# Editing a nanobody against UPF0235 protein ENI37_04780

The target is UPF0235 protein ENI37_04780 from Chloroflexota.

Target sequence: MKGLRVTEAEDGCTFGVHVVPRSRRDTVVGLYGEALKVRLAAPPVEGKANRALRVFLAGRLGVTVGAVEIISGHASRHKIVHVTGVQTAQVHALLSDEHR

Starting nanobody, numbered sequentially along the chain: QVQLQESGGGLVQAGGSLRLSCAASGNLFNIISMGWYRQAPGKEREFVASIYRSGRTRYADSVKGRFTISRDNAKNTVYLQMNSLKPEDTAVYYCAVLLLLDVRTLATKRYWGQGTQVTVSS

This is the structural model for those sequences.
Amino acid sequence: MKGLRVTEAEDGCTFGVHVVPRSRRDTVVGLYGEALKVRLAAPPVEGKANRALRVFLAGRLGVTVGAVEIISGHASRHKIVHVTGVQTAQVHALLSDEHR
Amino acid sequence: QVQLQESGGGLVQAGGSLRLSCAASGNLFNIISMGWYRQAPGKEREFVASIYRSGRTRYADSVKGRFTISRDNAKNTVYLQMNSLKPEDTAVYYCAVLLLLDVRTLATKRYWGQGTQVTVSS
């Protein structure tokens, strides 16, 4: 299996994210293994990076920030998120962004 | 394993109130959400309400403003306060928990209680 691993539930999707903080801007840069690799401008302080990730994903997926839940990895660069109100195809479309 | 113990169902007149409780126990690693579904005779099970790890809630349109979901994190217990009950709310109400079982494979599973009957008479 190649690509982003996404588990779809009735209410949304769960997938992995690998975060690179203290970057020039917020962007999807591709994959890290089966996880979405995301650069964030936010510093590597847990609360700030986590909030920045939630805001970034919400904007890209067209959902509210509250719809983006970090389920695991709050203090780690390797996070598992659950996003309400999205389908697998919408999550995979994150990799099609030319601004990666 | 996960065990879900529902309580609080019963018979009530239209306009009345009931409060359902669901205590969850067992291996409750990485809860995504807890919630309530219902199934009336001859109908498919339908979503009622859920509460997420962050405390964010969601409701079916048919129950917004009348039902409130809440949680006691110390007891892993979720509650459904049902006000202004209508005969169409009559159903078996099921507690559900969605868990992330494995962070590497992203395996998830929804666990269900046995259900509690709510009957609203006119």

All structures and binding effects described here are computed predictions, and none has been measured.

## CDR2, CDR1 and the surface around target E69

The first step is S54N+R56K in CDR2. Binder S54 hydrogen-bonds to target E69 through both backbone and side chain, while R56 lies against target G66 and A67 and hydrogen-bonds to target T84. Given these edits, the binder is expected to bind far worse. N54 rests on target E69 and bonds to the G66 backbone instead, and K56 keeps only the G66 contact. Losing both sets of hydrogen bonds together may be the cost.

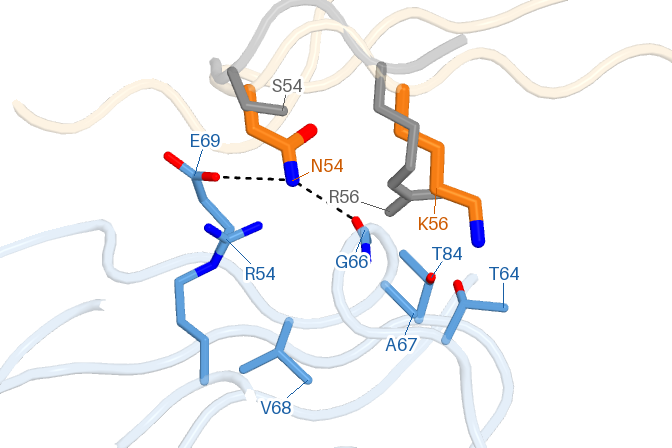
S54N+R56K near target G66, E69 and T84, with old side chains gray, new ones orange and target residues blue. These views use one predicted model apiece and draw its polar contacts as dashes; the text follows the consensus of the predictions, so the two can differ.

I31Y+Y52G changes I31 in CDR1, which grazes target I71, and Y52, which hydrogen-bonds to target D11 and lies against E69. The sequence containing these edits is predicted to bind more loosely. Y31 remains marginal and G52 hardly reaches target E69. Binder R53 gains contacts with target E69 and I71, and R56 trades target T84 for T64, but these shifts apparently cannot replace the tyrosine at 52.

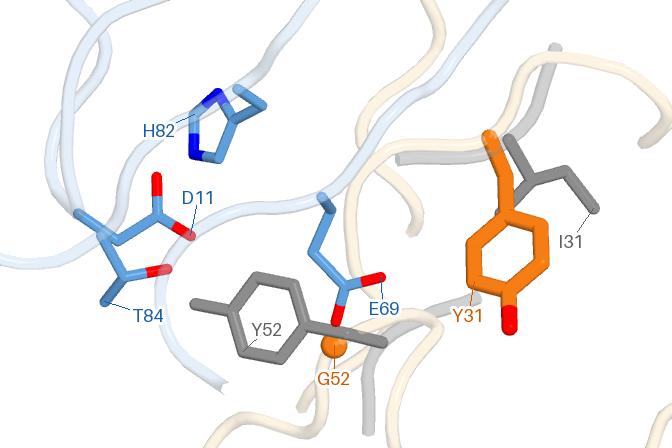
I31Y+Y52G with target D11, E69, H82 and T84.

R53W+S54N replaces R53, which brushes target E69, I70, I71 and H74, along with the serine bonded to E69. This variant is predicted to show much weaker binding than the parent sequence. No reliable bound arrangement emerges, so contacts cannot explain the result, although S54N is shared with the earlier large drop.

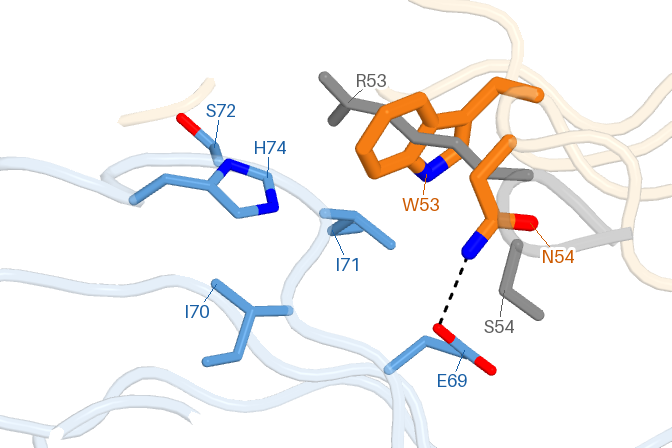
R53W+S54N beside target E69, I71 and H74.

R53N+R56S removes both the lightly engaged R53 and the R56 that spans target G66, A67 and T84. For this binder, the pair is predicted to be roughly binding-neutral, and it is not kept. N53 skims target E69, while S56 sits against target G66 and bonds to its backbone. Neither arginine seems essential.

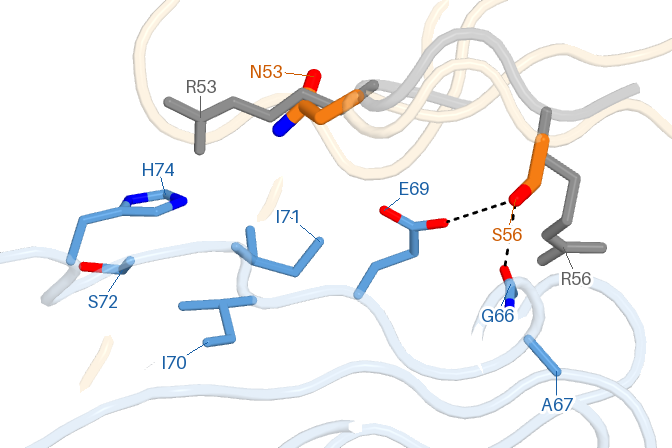
R53N+R56S near target G66, A67, E69 and I71.

R53I+R56Y replaces the same arginines, one peripheral and one bonded to target T84. The variant is predicted to be affinity-enhancing and becomes the parent sequence. I53 only grazes target E69, whereas Y56 covers target G66, A67 and T84. A flat ring plausibly suits the surface these small residues leave open, though the two edits are not separated.

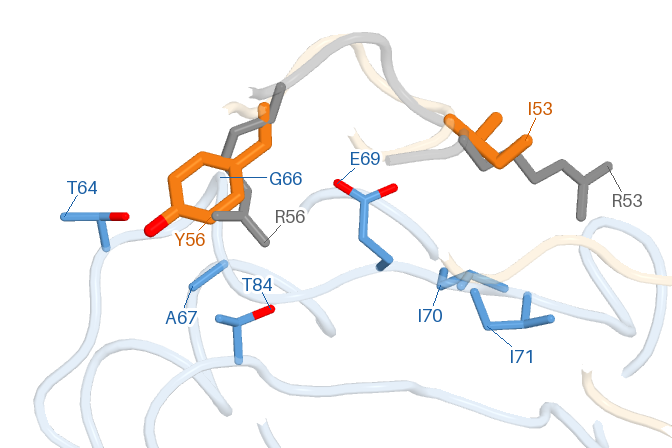
R53I+R56Y with target G66, A67, E69 and T84.

## CDR3 and the strands bearing target A9 and I80

L98F+R110Y alters CDR3, where L98 lightly touches target A9, D11 and H82, and R110 forms a salt bridge with target D11. With these edits the binder is predicted to bind better, and both are carried forward. F98 settles against target A9 and H82, while Y110 only brushes target A9, E10 and D11. Fuller packing by the larger ring may outweigh the lost charge pair.

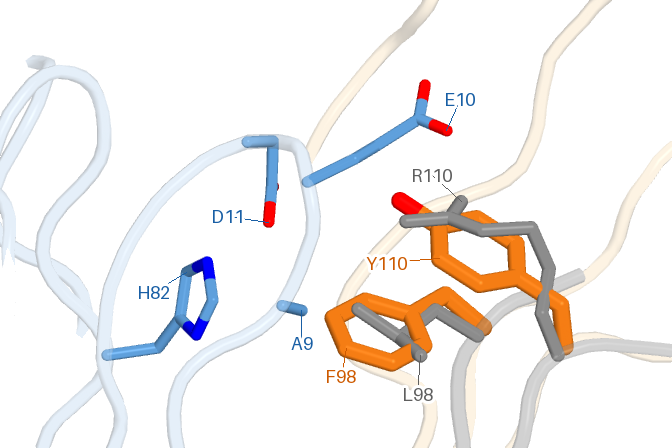
L98F+R110Y beside target A9, E10, D11 and H82.

L100S+T105D changes L100, which rests on target I71 and I80, and T105, which skims target R5 and T7. The resulting sequence is predicted to bind far more loosely. It cannot be placed on the target with confidence, so its contacts are unknown. One possibility is that serine is too small and polar to cover the isoleucines.

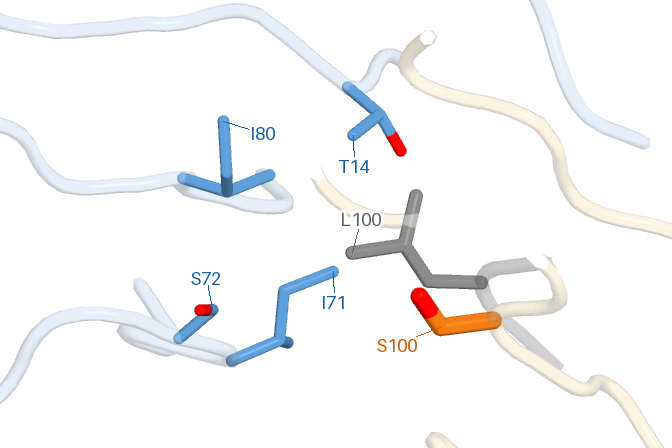
L100S near target T14, I71, S72 and I80.

## The CDR2 backbone and its neighbors

F29S+I53G pairs an edit at CDR1 residue F29, which has no lasting target contact, with one at I53, which in the current parent sequence leans on target E69. The variant is expected to bind more strongly, and it becomes the parent sequence. S29 is likewise unengaged, G53 makes a backbone hydrogen bond to target E69, and binder Y52 stops packing there. Glycine may let the loop approach the target strand more easily, but an indirect contribution from F29S remains possible.

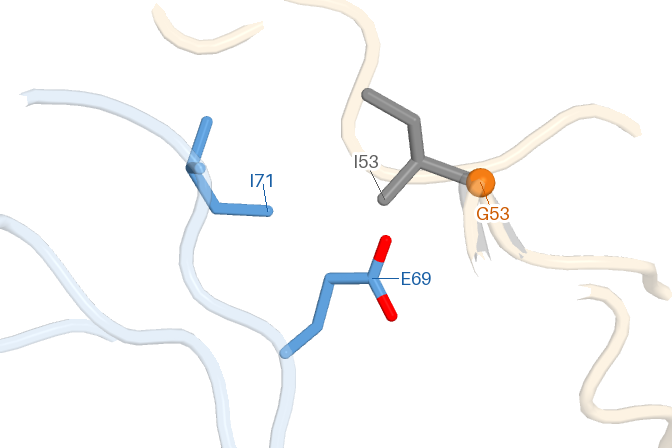
I53G beside target E69 and I71.

Y52L+G53R replaces Y52, now bonded to target D11 and resting on T84, and the glycine bonded to target E69. For this binder, the pair is expected to hinder binding severely. L52 lies against target E69, and R53 keeps the backbone bond and adds a salt bridge there. Binder S33 picks up target D11, and T108 meets target T7. These gains seemingly fail to offset losing the tyrosine, the glycine's flexibility, or both.

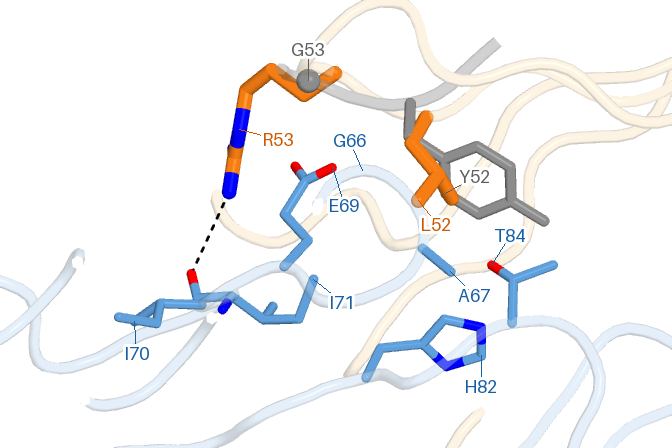
Y52L+G53R with target E69, H82 and T84.

## The patches around target A9 and G66

G53S+F98L alters the same glycine at target E69 and reverts F98, which contacts target A9. The variant is modelled as affinity-lowering. S53 keeps the backbone bond and adds a side-chain bond to target E69, and L98 still meets target A9. Binder T108 and Y110 gain contact with target T7 and E10, respectively, but Y56 leaves target T84. Reduced aromatic packing may matter more than the added hydrogen bond.

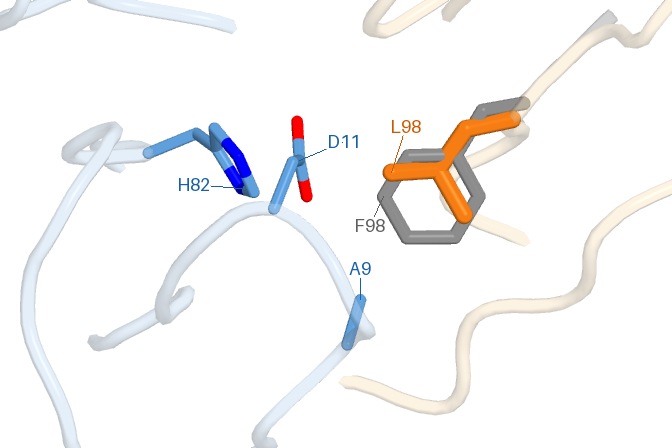
F98L near target A9, D11 and H82.

S54M+F98D changes the serine bonded to target E69 and the ring on target A9. Given this pair, the binder is predicted to bind far worse. M54 keeps the backbone bond but replaces the side-chain bond with packing, and binder Y52 gains target H82. D98 lands close to target D11, where repulsion between like charges probably contributes to the loss.

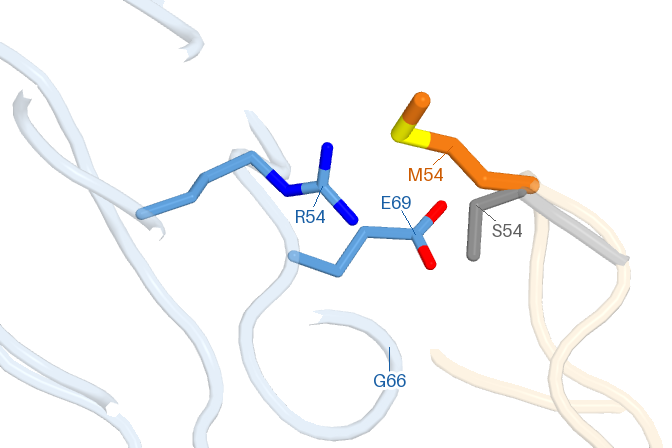
S54M beside target R54, G66 and E69.

Y56Q+Y110D replaces Y56, spread over target G66, A67 and T84, and Y110, at the edge of target D11. The sequence containing both edits is computed to bind much more loosely. Q56 only skims target R54, G66 and E69, and D110 has no stable contact. Binder G53 loses its backbone bond, Y52 returns to target E69, and F98 shifts from target A9 to E10. Lost ring packing and an added negative charge on the side facing target E10 and D11 could both be responsible.

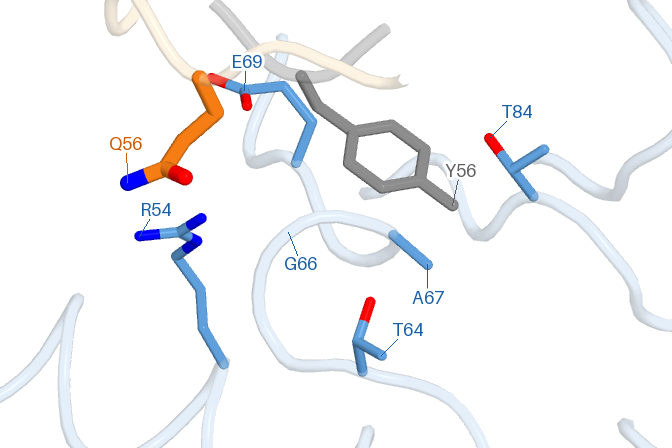
Y56Q with target G66, A67, E69 and T84.

S54T+F98Y adds a methyl group to the serine at target E69 and a hydroxyl to the ring on target A9. The variant is expected to bind on par with the parent sequence, which is retained. T54 trades its bonds to target E69 for one to the G66 backbone and lies against both residues, while Y98 stays on target A9. Binder N30 and Y52 gain packing with target I71 and D11, respectively, and R58 forms a salt bridge with target E10. Gains and losses appear to balance.

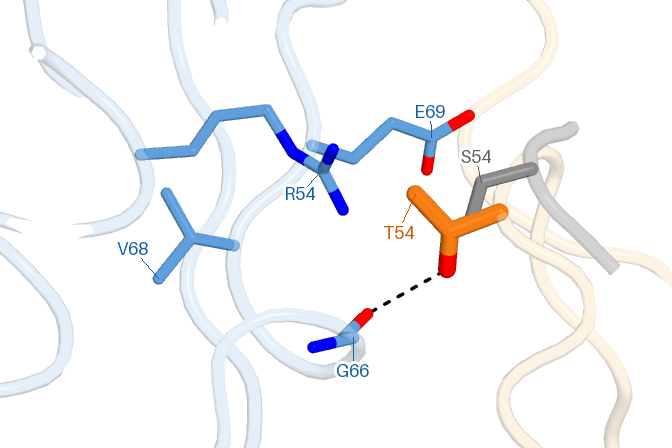
S54T near target R54, G66, V68 and E69.

## Contacts at target T84, A9 and F15

Y52G+Y56H removes the tyrosine linking target D11 and T84 and the one covering target G66, A67 and T84. The pair is predicted to hinder binding. G52 scarcely reaches target E69, and H56 holds target G66 and A67 but not T84. The smaller residues probably leave too much of this surface uncovered.

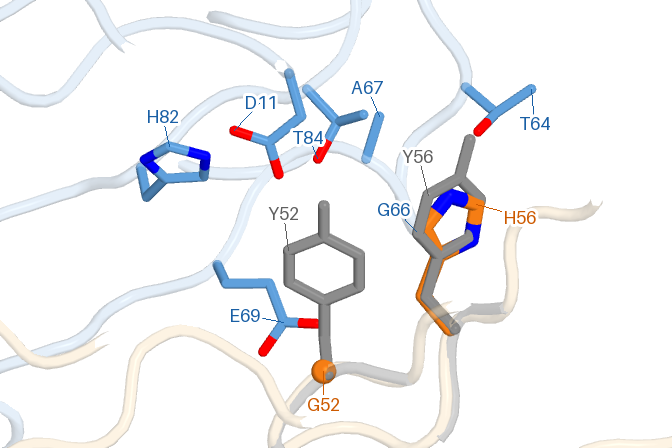
Y52G+Y56H with target D11, G66, A67 and T84.

R58T+F98N shortens R58, which lies on target T84, and replaces the ring on target A9. The variant is modelled as affinity-lowering. T58 only grazes target T84, and N98 makes slight contact with target A9 and D11. New hydrogen bonds from binder Y52 to target T84 and from binder Y110 to target D11 apparently do not repay the lost packing.

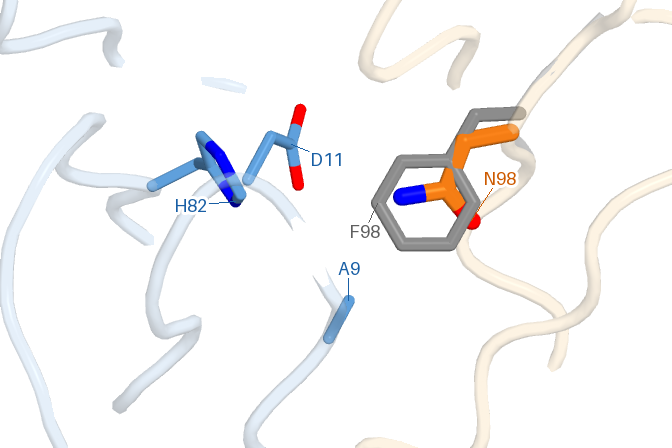
F98N beside target A9, D11 and H82.

Y56R+L106G reverts the tyrosine over target G66, A67 and T84 and strips L106, which nestles among target R5, F15 and I80 and bonds through its backbone to target T7. So edited, the binder is expected to bind far worse. R56 hydrogen-bonds to target G66 and T84 and forms a salt bridge with E69, while G106 keeps only its backbone bond. Binder V103 slips from target I80 to S72, and G53 loses its bond to target E69. Since earlier designs accommodate R56, the missing leucine is a plausible main cause, though it is not tested alone.

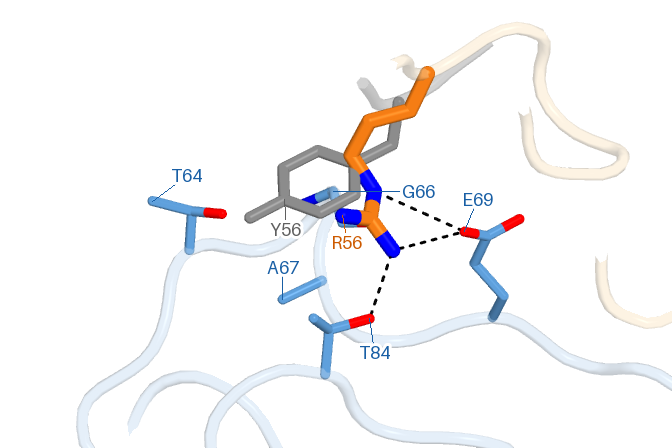
Y56R near target G66, A67, E69 and T84.

## The whole interface

The best design carries F29S+R53G+R56Y+L98F+R110Y and is predicted to bind far better than the starting nanobody, with a confidently modelled interface.

Final sequence: QVQLQESGGGLVQAGGSLRLSCAASGNLSNIISMGWYRQAPGKEREFVASIYGSGYTRYADSVKGRFTISRDNAKNTVYLQMNSLKPEDTAVYYCAVFLLLDVRTLATKYYWGQGTQVTVSS

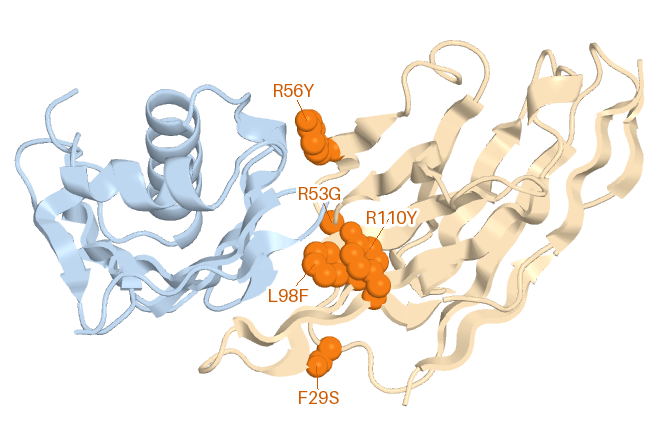
The final complex, with the target pale blue, the binder pale orange and side chains that differ from the start as orange spheres.

Because the edits come in pairs, preferences at single positions are inferences. In CDR2, the predictions favor tyrosine at 52 to reach target D11 and T84, glycine at 53 and a small hydroxyl side chain at 54 beside target E69, and tyrosine at 56 across target G66, A67 and T84. Binder R58 adds packing on target T84, and the unedited I32 in CDR1 rests on target I71 and H82.

In CDR3, they favor phenylalanine or tyrosine at 98 against target A9, and hydrophobic side chains at 100, 103 and 106 around target I80, I71 and F15. They disfavor variants that shrink the leucines, put asparagine or methionine at 54, or bring aspartate toward the acidic target loop at E10 and D11. On this surface, extra hydrogen bonds and salt bridges are generally not predicted to make up for lost aromatic or hydrophobic packing.